User: The target is a tail protein from a viral metagenome.

Target sequence: MASGRPDWYSSVAMHGKHNNDYITVNVDELGNMLAKIQGLFGATLKTIAVDTNGIMKANLAVQDLDYLNILSEGVGDVIATSNYGGNGIVVVHTVNPGKTLYLGLLIATLYINIAGNYWVGVRDDGAVEQYHFLKGTSAVGQPTQVIAIPFSPVLKIGEDWDISLWSNDASLLINAFVFGYEK

Starting minibinder sequence: SKEEDEAYKKKFAEELKKQFKDKPGAKVELLEGGVRLIQTDPKGNQEVTTFKIKDRKVYFESFEFIEKEELQ

The predicted pose of the binder on its target:
Amino acid sequence: MASGRPDWYSSVAMHGKHNNDYITVNVDELGNMLAKIQGLFGATLKTIAVDTNGIMKANLAVQDLDYLNILSEGVGDVIATSNYGGNGIVVVHTVNPGKTLYLGLLIATLYINIAGNYWVGVRDDGAVEQYHFLKGTSAVGQPTQVIAIPFSPVLKIGEDWDISLWSNDASLLINAFVFGYEK
Amino acid sequence: SKEEDEAYKKKFAEELKKQFKDKPGAKVELLEGGVRLIQTDPKGNQEVTTFKIKDRKVYFESFEFIEKEELQ
Repeated sequence: MASGRPDWYSSVAMHGKHNNDYITVNVDELGNMLAKIQGLFGATLKTIAVDTNGIMKANLAVQDLDYLNILSEGVGDVIATSNYGGNGIVVVHTVNPGKTLYLGLLIATLYINIAGNYWVGVRDDGAVEQYHFLKGTSAVGQPTQVIAIPFSPVLKIGEDWDISLWSNDASLLINAFVFGYEK
Repeated sequence: SKEEDEAYKKKFAEELKKQFKDKPGAKVELLEGGVRLIQTDPKGNQEVTTFKIKDRKVYFESFEFIEKEELQ
């Protein structure tokens, strides 16, 4: 049986890592990647579903009482804020002087339907990138993505550090919501 | 207690209103046992975040992204 590919055509297979193994990513008969978007709950992976319109509906039910344990009387100042933008750095929240942020939840809405680069992450008190919650590249026609990242235990971020977002294009936009407390 | 949770719900809702008062299209709604934050992006889509209040704590319950076309 003759292949439809010329001799100079190379075939590549994308792989995902599972434990210490690499697993080939499947595609359907039209060449679309067959991948499940999964969230981690404890040690269990759960597949995130979309409705018939492609809208992701997630209910991240929290069964661990220390998960997102953000407000109790006398704990500290509530931080619940967002910012929206792209084409450069946009600061979502700067940890107040003398405080530590105990970050419980980050929700990022990614409008990534053009080719480009983006991240959501943490910068130190000198505005130097330290780490990213999200970082990636986008392509033309990519649908809007929503990613919710709960932190259990809460993530500590020190005074004058910030949570920021960035993209390299004015049409590559991110809305990032942060929720936690400072004390 | 139920009364303490109701107070926490209202306190949390007021804090959300403060944080979002200068954000166009943002709304905070009180629910039974919870609070809903609705954010509207410049394209008219809504981002709906629901929090649950229990034992004087605030929990993330759900998030929904609703395209403008579905709001009509």

All structures and binding outcomes here come from computation, and none has been measured.

What do the binder replacements Q19W and F51S do?

Reply: Predicted binding is reduced, so the starting design remains the template, the best design so far. Q19W adds bulk to the first helix, and F51S takes an aromatic ring from the third strand. Neither design can be placed reliably on the target, so contacts offer no explanation.

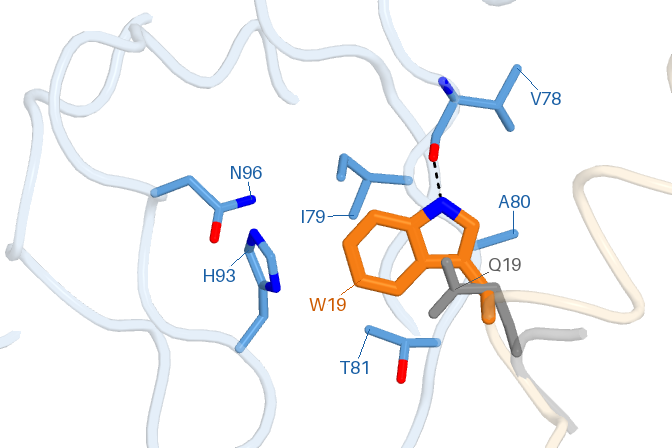
Binder replacement Q19W near target V78, A80 and T81, with the old side chain gray, the new one orange and target residues blue. Only one of the repeated predictions is pictured each time, with dashes for its possible hydrogen bonds; only those that persist from model to model count as bonds in the text.

User: What about P42I, V58L and E61D together?

Reply: Predicted binding is essentially unchanged, and the template stays. The mutant does have a defined position: its loop residue I42 rests against target Y84, while on the fourth strand L58 meets target F179 and D61 grazes target A58, N59 and L60. These contacts bring no clear advantage.

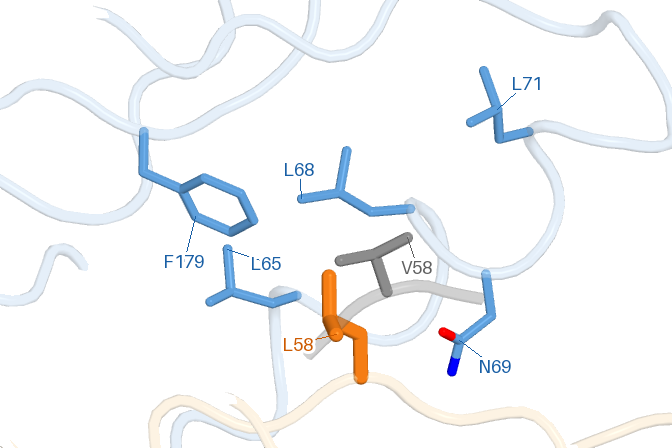
Binder replacement V58L with target L65, L68, L71 and F179.

User: And Y8R with E15L?

Reply: This pair leaves predicted binding unchanged and is not kept. Both replacements make the first helix more positive, but the mutant's placement is as uncertain as the template's.

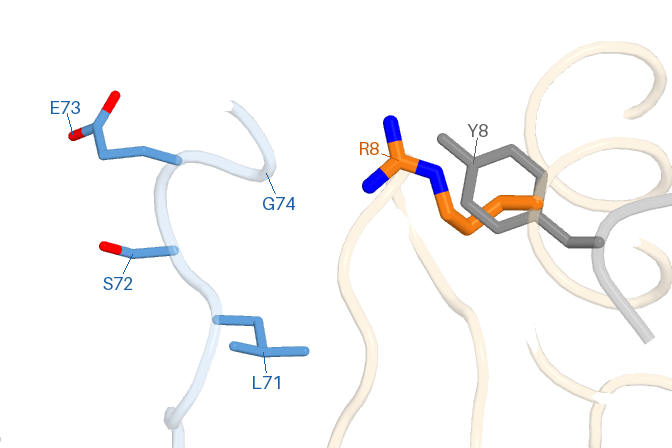
Binder replacement Y8R with target L71, S72, E73 and G74.

User: What if Y8R is paired with E70Y?

Reply: Predicted binding is improved, and this mutant becomes the template. The binder now has a defined position, with its R8 against target E73, a plausible match of opposite charges. Binder Y70, in the terminal loop, makes no lasting contact. Y8R brings no gain alongside E15L, and E70Y is not tested alone, so neither can take the credit.

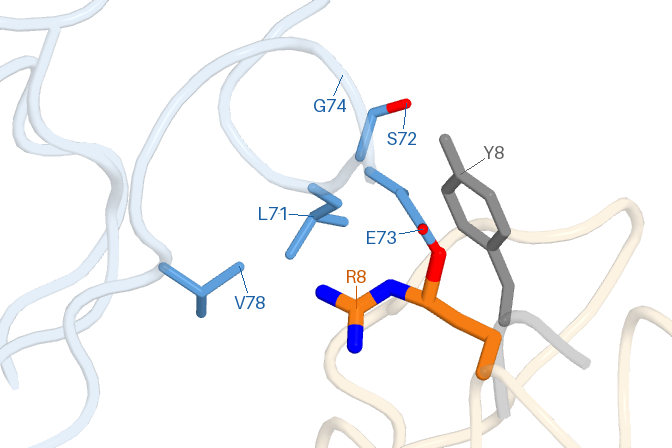
Binder replacement Y8R with target L71, E73 and V78.

User: How does F65L fare?

Reply: It leaves predicted binding about unchanged, so F65 stays. On the binder's fourth strand, the ring lies against target T109, Y111, T144 and V146, whereas the smaller leucine reaches only T109 and V146. Other contacts may compensate: binder K43 now leans on target Y111, binder N45 hydrogen-bonds to it, and binder P42 meets target L173.

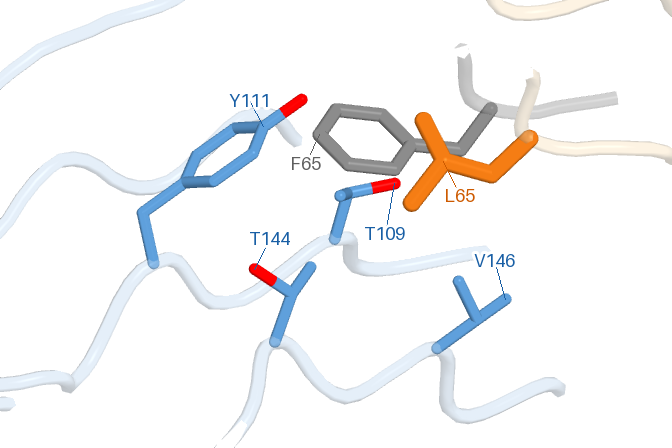
Binder replacement F65L with target T109, Y111, T144 and V146.

User: And F63V, on the same strand?

Reply: With this single replacement, predicted binding is improved, making it the new template. Valine touches target I107 and V146 just as phenylalanine does, but the binder shifts. Its Q19, L37 and T49 gain contact with target A80, F177 and I107 respectively, while its F12 leaves target V78. A compact, branched side chain suits a strand, and it probably lets the neighbours settle closer.

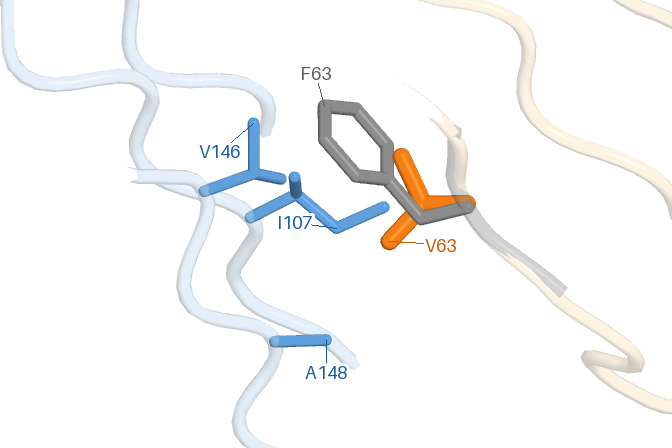
Binder replacement F63V with target I107, V146 and A148, the old binder laid onto the new pose.

User: What happens with K54H, Y59F and F60I?

Reply: Predicted binding is greatly reduced, and none is kept. Binder position 54 has no stable contact either way, and position 59 touches the target only lightly. The larger change is at binder position 60: phenylalanine sits against target L105, I107 and A148, but isoleucine meets L65 and F179 instead. The binder moves, and its D41 loses a hydrogen bond to target Y111. Losing the ring is a plausible cause, though it is not isolated here.

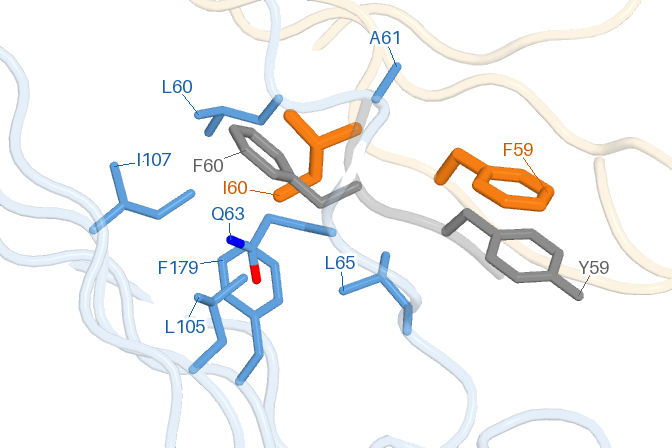
Binder replacements F60I and Y59F with target A61, Q63, L65, L105, I107 and F179.

User: What does K23P do?

Reply: It reduces predicted binding, so lysine stays. From a binder loop, K23 hydrogen-bonds to the backbone of target S82, while proline makes no persistent contact. Proline cannot donate a hydrogen bond and also restricts the backbone, either of which could account for the loss.

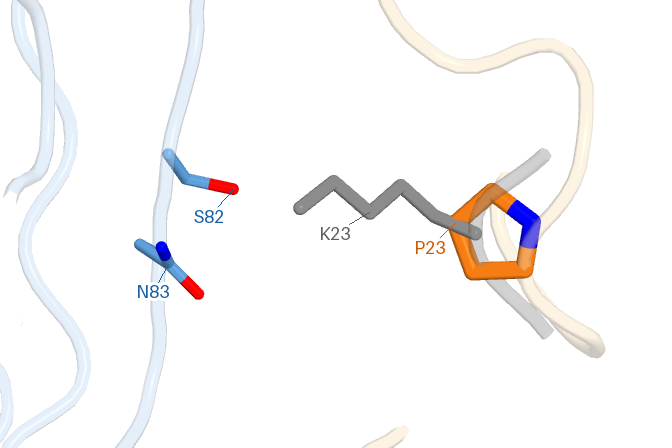
Binder replacement K23P with target S82 and N83.

User: How about F20A with E47L?

Reply: Predicted binding is reduced, and the template stands. On the binder's first helix, F20 covers target A80, T81, S82 and F177, which alanine is too short to reach. On the third strand, E47 hydrogen-bonds to target T109 and N175, whereas leucine offers nonpolar contact with I107 and F177. Binder Q39 also loses its hydrogen bond to target S82. Either replacement could be responsible.

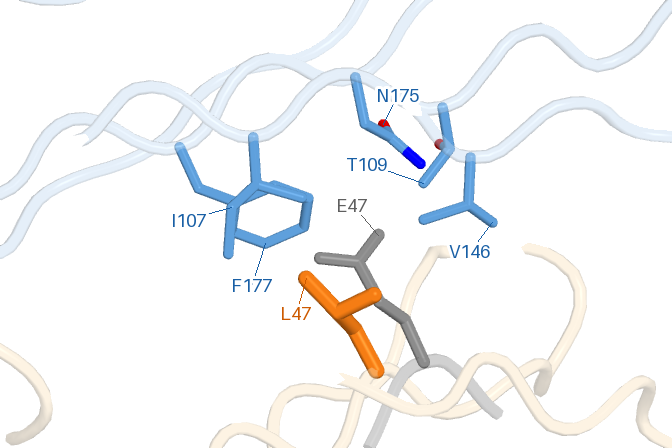
Binder replacement E47L with target I107, T109, N175 and F177.

User: And E15D, G33D and E47D?

Reply: These also reduce predicted binding and are dropped. Binder E15 lies against target V78, which the shorter D15 only brushes. Binder D47 keeps the hydrogen bond to target T109 but loses the one to N175, and loop position 33 has no regular contact before or after. Reach may matter as well as charge, although the effects cannot be separated.

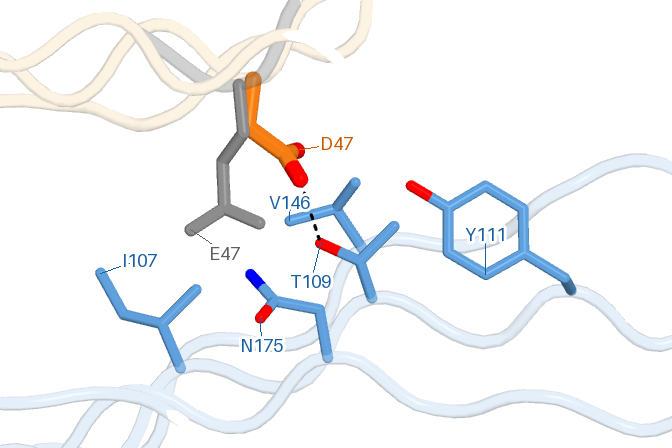
Binder replacement E47D with target T109, Y111 and N175.

User: What comes of R8V, Q19G and T49I?

Reply: Predicted binding is greatly improved, and all three enter the template. On the binder's third strand, T49 touches only target I107, while I49 also reaches F177 and F179. Isoleucine keeps threonine's branching but is wholly nonpolar, which suits this patch. Binder Q19 rests on target A80, whereas G19 just skims A80 and T81, perhaps leaving room for the helix. Binder position 8 has no sustained contact in either design.

The binder shifts so that its L16, F20 and L37 gather on target F179, while its F12 leaves F179 and its L37 and F51 leave target F177. A better hydrophobic fit is a reasonable inference, but no single replacement can be credited.

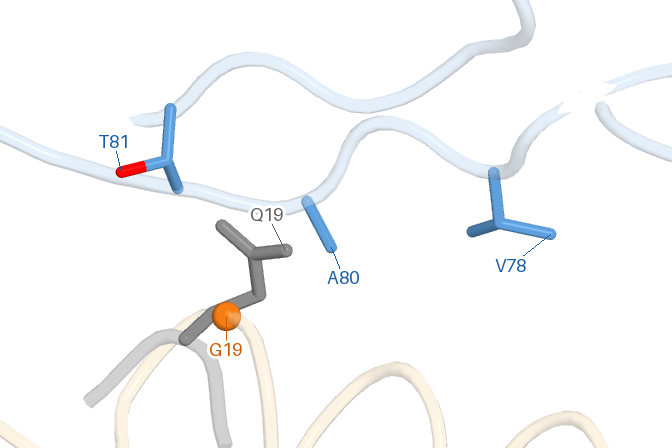
Binder replacement Q19G with target V78, A80 and T81.

User: What about E47K, F51L and F60M?

Reply: Predicted binding is sharply reduced, and the template is retained. There, binder E47 hydrogen-bonds to target T109 and N175, binder F51 contacts target L105 and F179, and binder F60 contacts target L105, I107 and A148. The mutant reverses a charge and removes both rings. It has no dependable placement, so the loss cannot be traced to particular contacts.

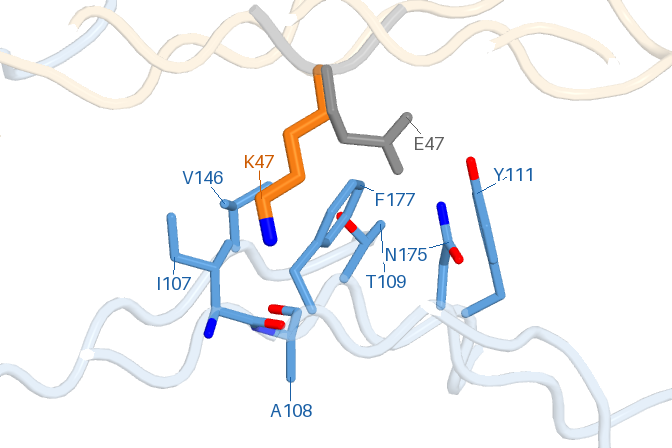
Binder replacement E47K with target T109, N175 and F177, the mutant laid onto the template's pose.

User: How do N45Q, I49L and K54R fare?

Reply: They greatly reduce predicted binding and are not adopted. All lie on the binder's third strand. N45 hydrogen-bonds to target Y111, which the longer Q45 hardly touches, and binder D41 and K43 stop packing against that ring. Binder L49 still meets target I107, F177 and F179, but binder F51 loses target L105. Position 54 again lacks stable contact. Loosening around Y111 or leucine's different shape could each contribute.

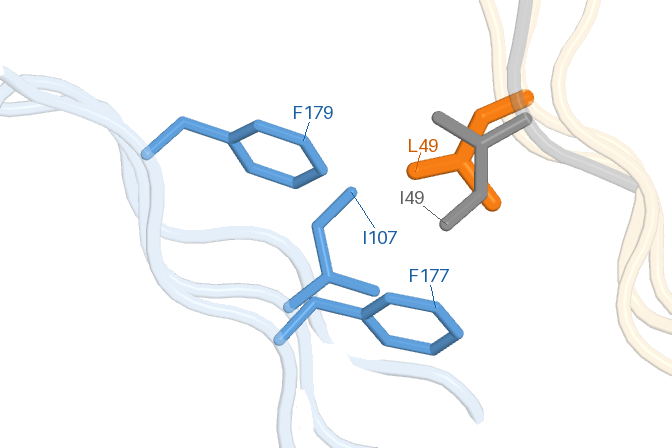
Binder replacement I49L with target I107, F177 and F179.

User: What does F60M do alone?

Reply: Predicted binding is greatly reduced by this replacement alone, so F60 stays. Methionine keeps target I107 and A148 but trades target L105 for L60. The binder shifts, its F20 and L37 leave target F179, and its Q39 loses a hydrogen bond to target N175. A broad, rigid ring seems to seat the binder in a way that flexible methionine cannot, which also fits the mutant containing F60I.

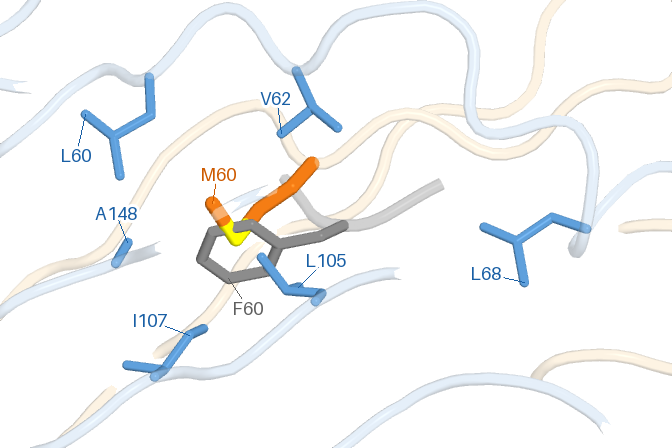
Binder replacement F60M with target L60, L105, I107 and A148.

User: And its neighbour, E61K?

Reply: Predicted binding is roughly unchanged, and the template keeps E61. That glutamate has no consistent contact, and lysine only grazes target V62, Q63 and D64. Binder F60 gains contact with target L65, while binder K57 loses its salt bridge to target D66. Position 61 appears peripheral enough to tolerate either charge.

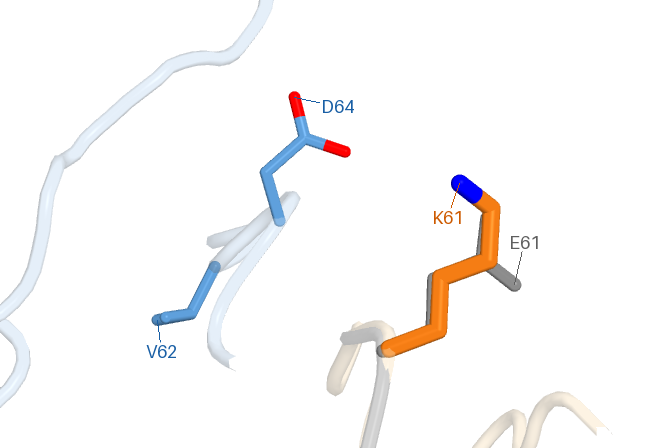
Binder replacement E61K with target V62 and D64, the old binder laid onto the new pose.

User: What about D41M, E47L and I49L?

Reply: The result is greatly reduced predicted binding, and the template holds. On the binder's second strand, M41 lies against target Y111 and N175 but lacks aspartate's hydrogen bond to Y111. Binder L47 touches target T109, V146 and F177 without glutamate's hydrogen bonds, and binder L49 retains only target F179. As the binder shifts, its Q39 also loses hydrogen bonds to target S82 and N175. Nonpolar contact apparently fails to make up for this polar network, though I49L may share the blame.

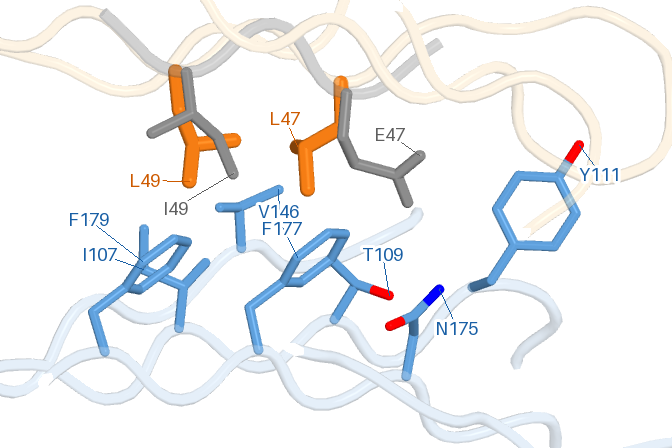
Binder replacements E47L and I49L with target I107, T109, N175, F177 and F179.

User: Which design is best overall?

Reply: The current template, carrying Y8V, Q19G, T49I, F63V and E70Y relative to the start. Its predicted binding is greatly improved, and its interface is modelled with confidence.

Final sequence: SKEEDEAVKKKFAEELKKGFKDKPGAKVELLEGGVRLIQTDPKGNQEVITFKIKDRKVYFESVEFIEKEYLQ

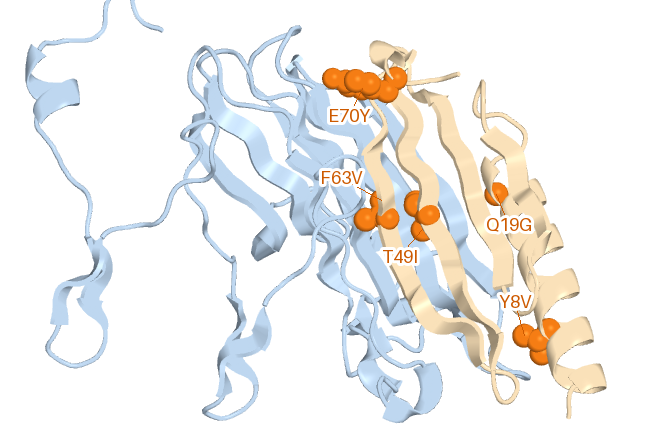
The final complex, with the target pale blue, the binder pale orange and side chains that differ from the start as orange spheres.

User: What does this target want from a binder?

Reply: The predictions favor close hydrophobic coverage of target L105, I107, V146, A148, F177 and F179. Single replacements support an aromatic ring at binder position 60 and compact valine at 63. Binder L16, F20, L37, I49 and F51 complete the patch, though none is tested alone.

Around it, they favor hydrogen-bonding side chains of suitable length: binder E47 to target T109 and N175, binder Q39 to target S82 and N175, binder D41 and N45 to target Y111, and binder K23 to the backbone of target S82. Binder R56 and K57 add salt bridges to target E73 and D66. Binder position 61 tolerates lysine, and 65 tolerates leucine.

The predictions argue against methionine at binder position 60 and proline at 23. With less certainty, because these replacements come in combinations, they also disfavor removing the ring at 20 or 51, putting leucine at 49, or replacing E47 with a shorter, nonpolar or positive side chain.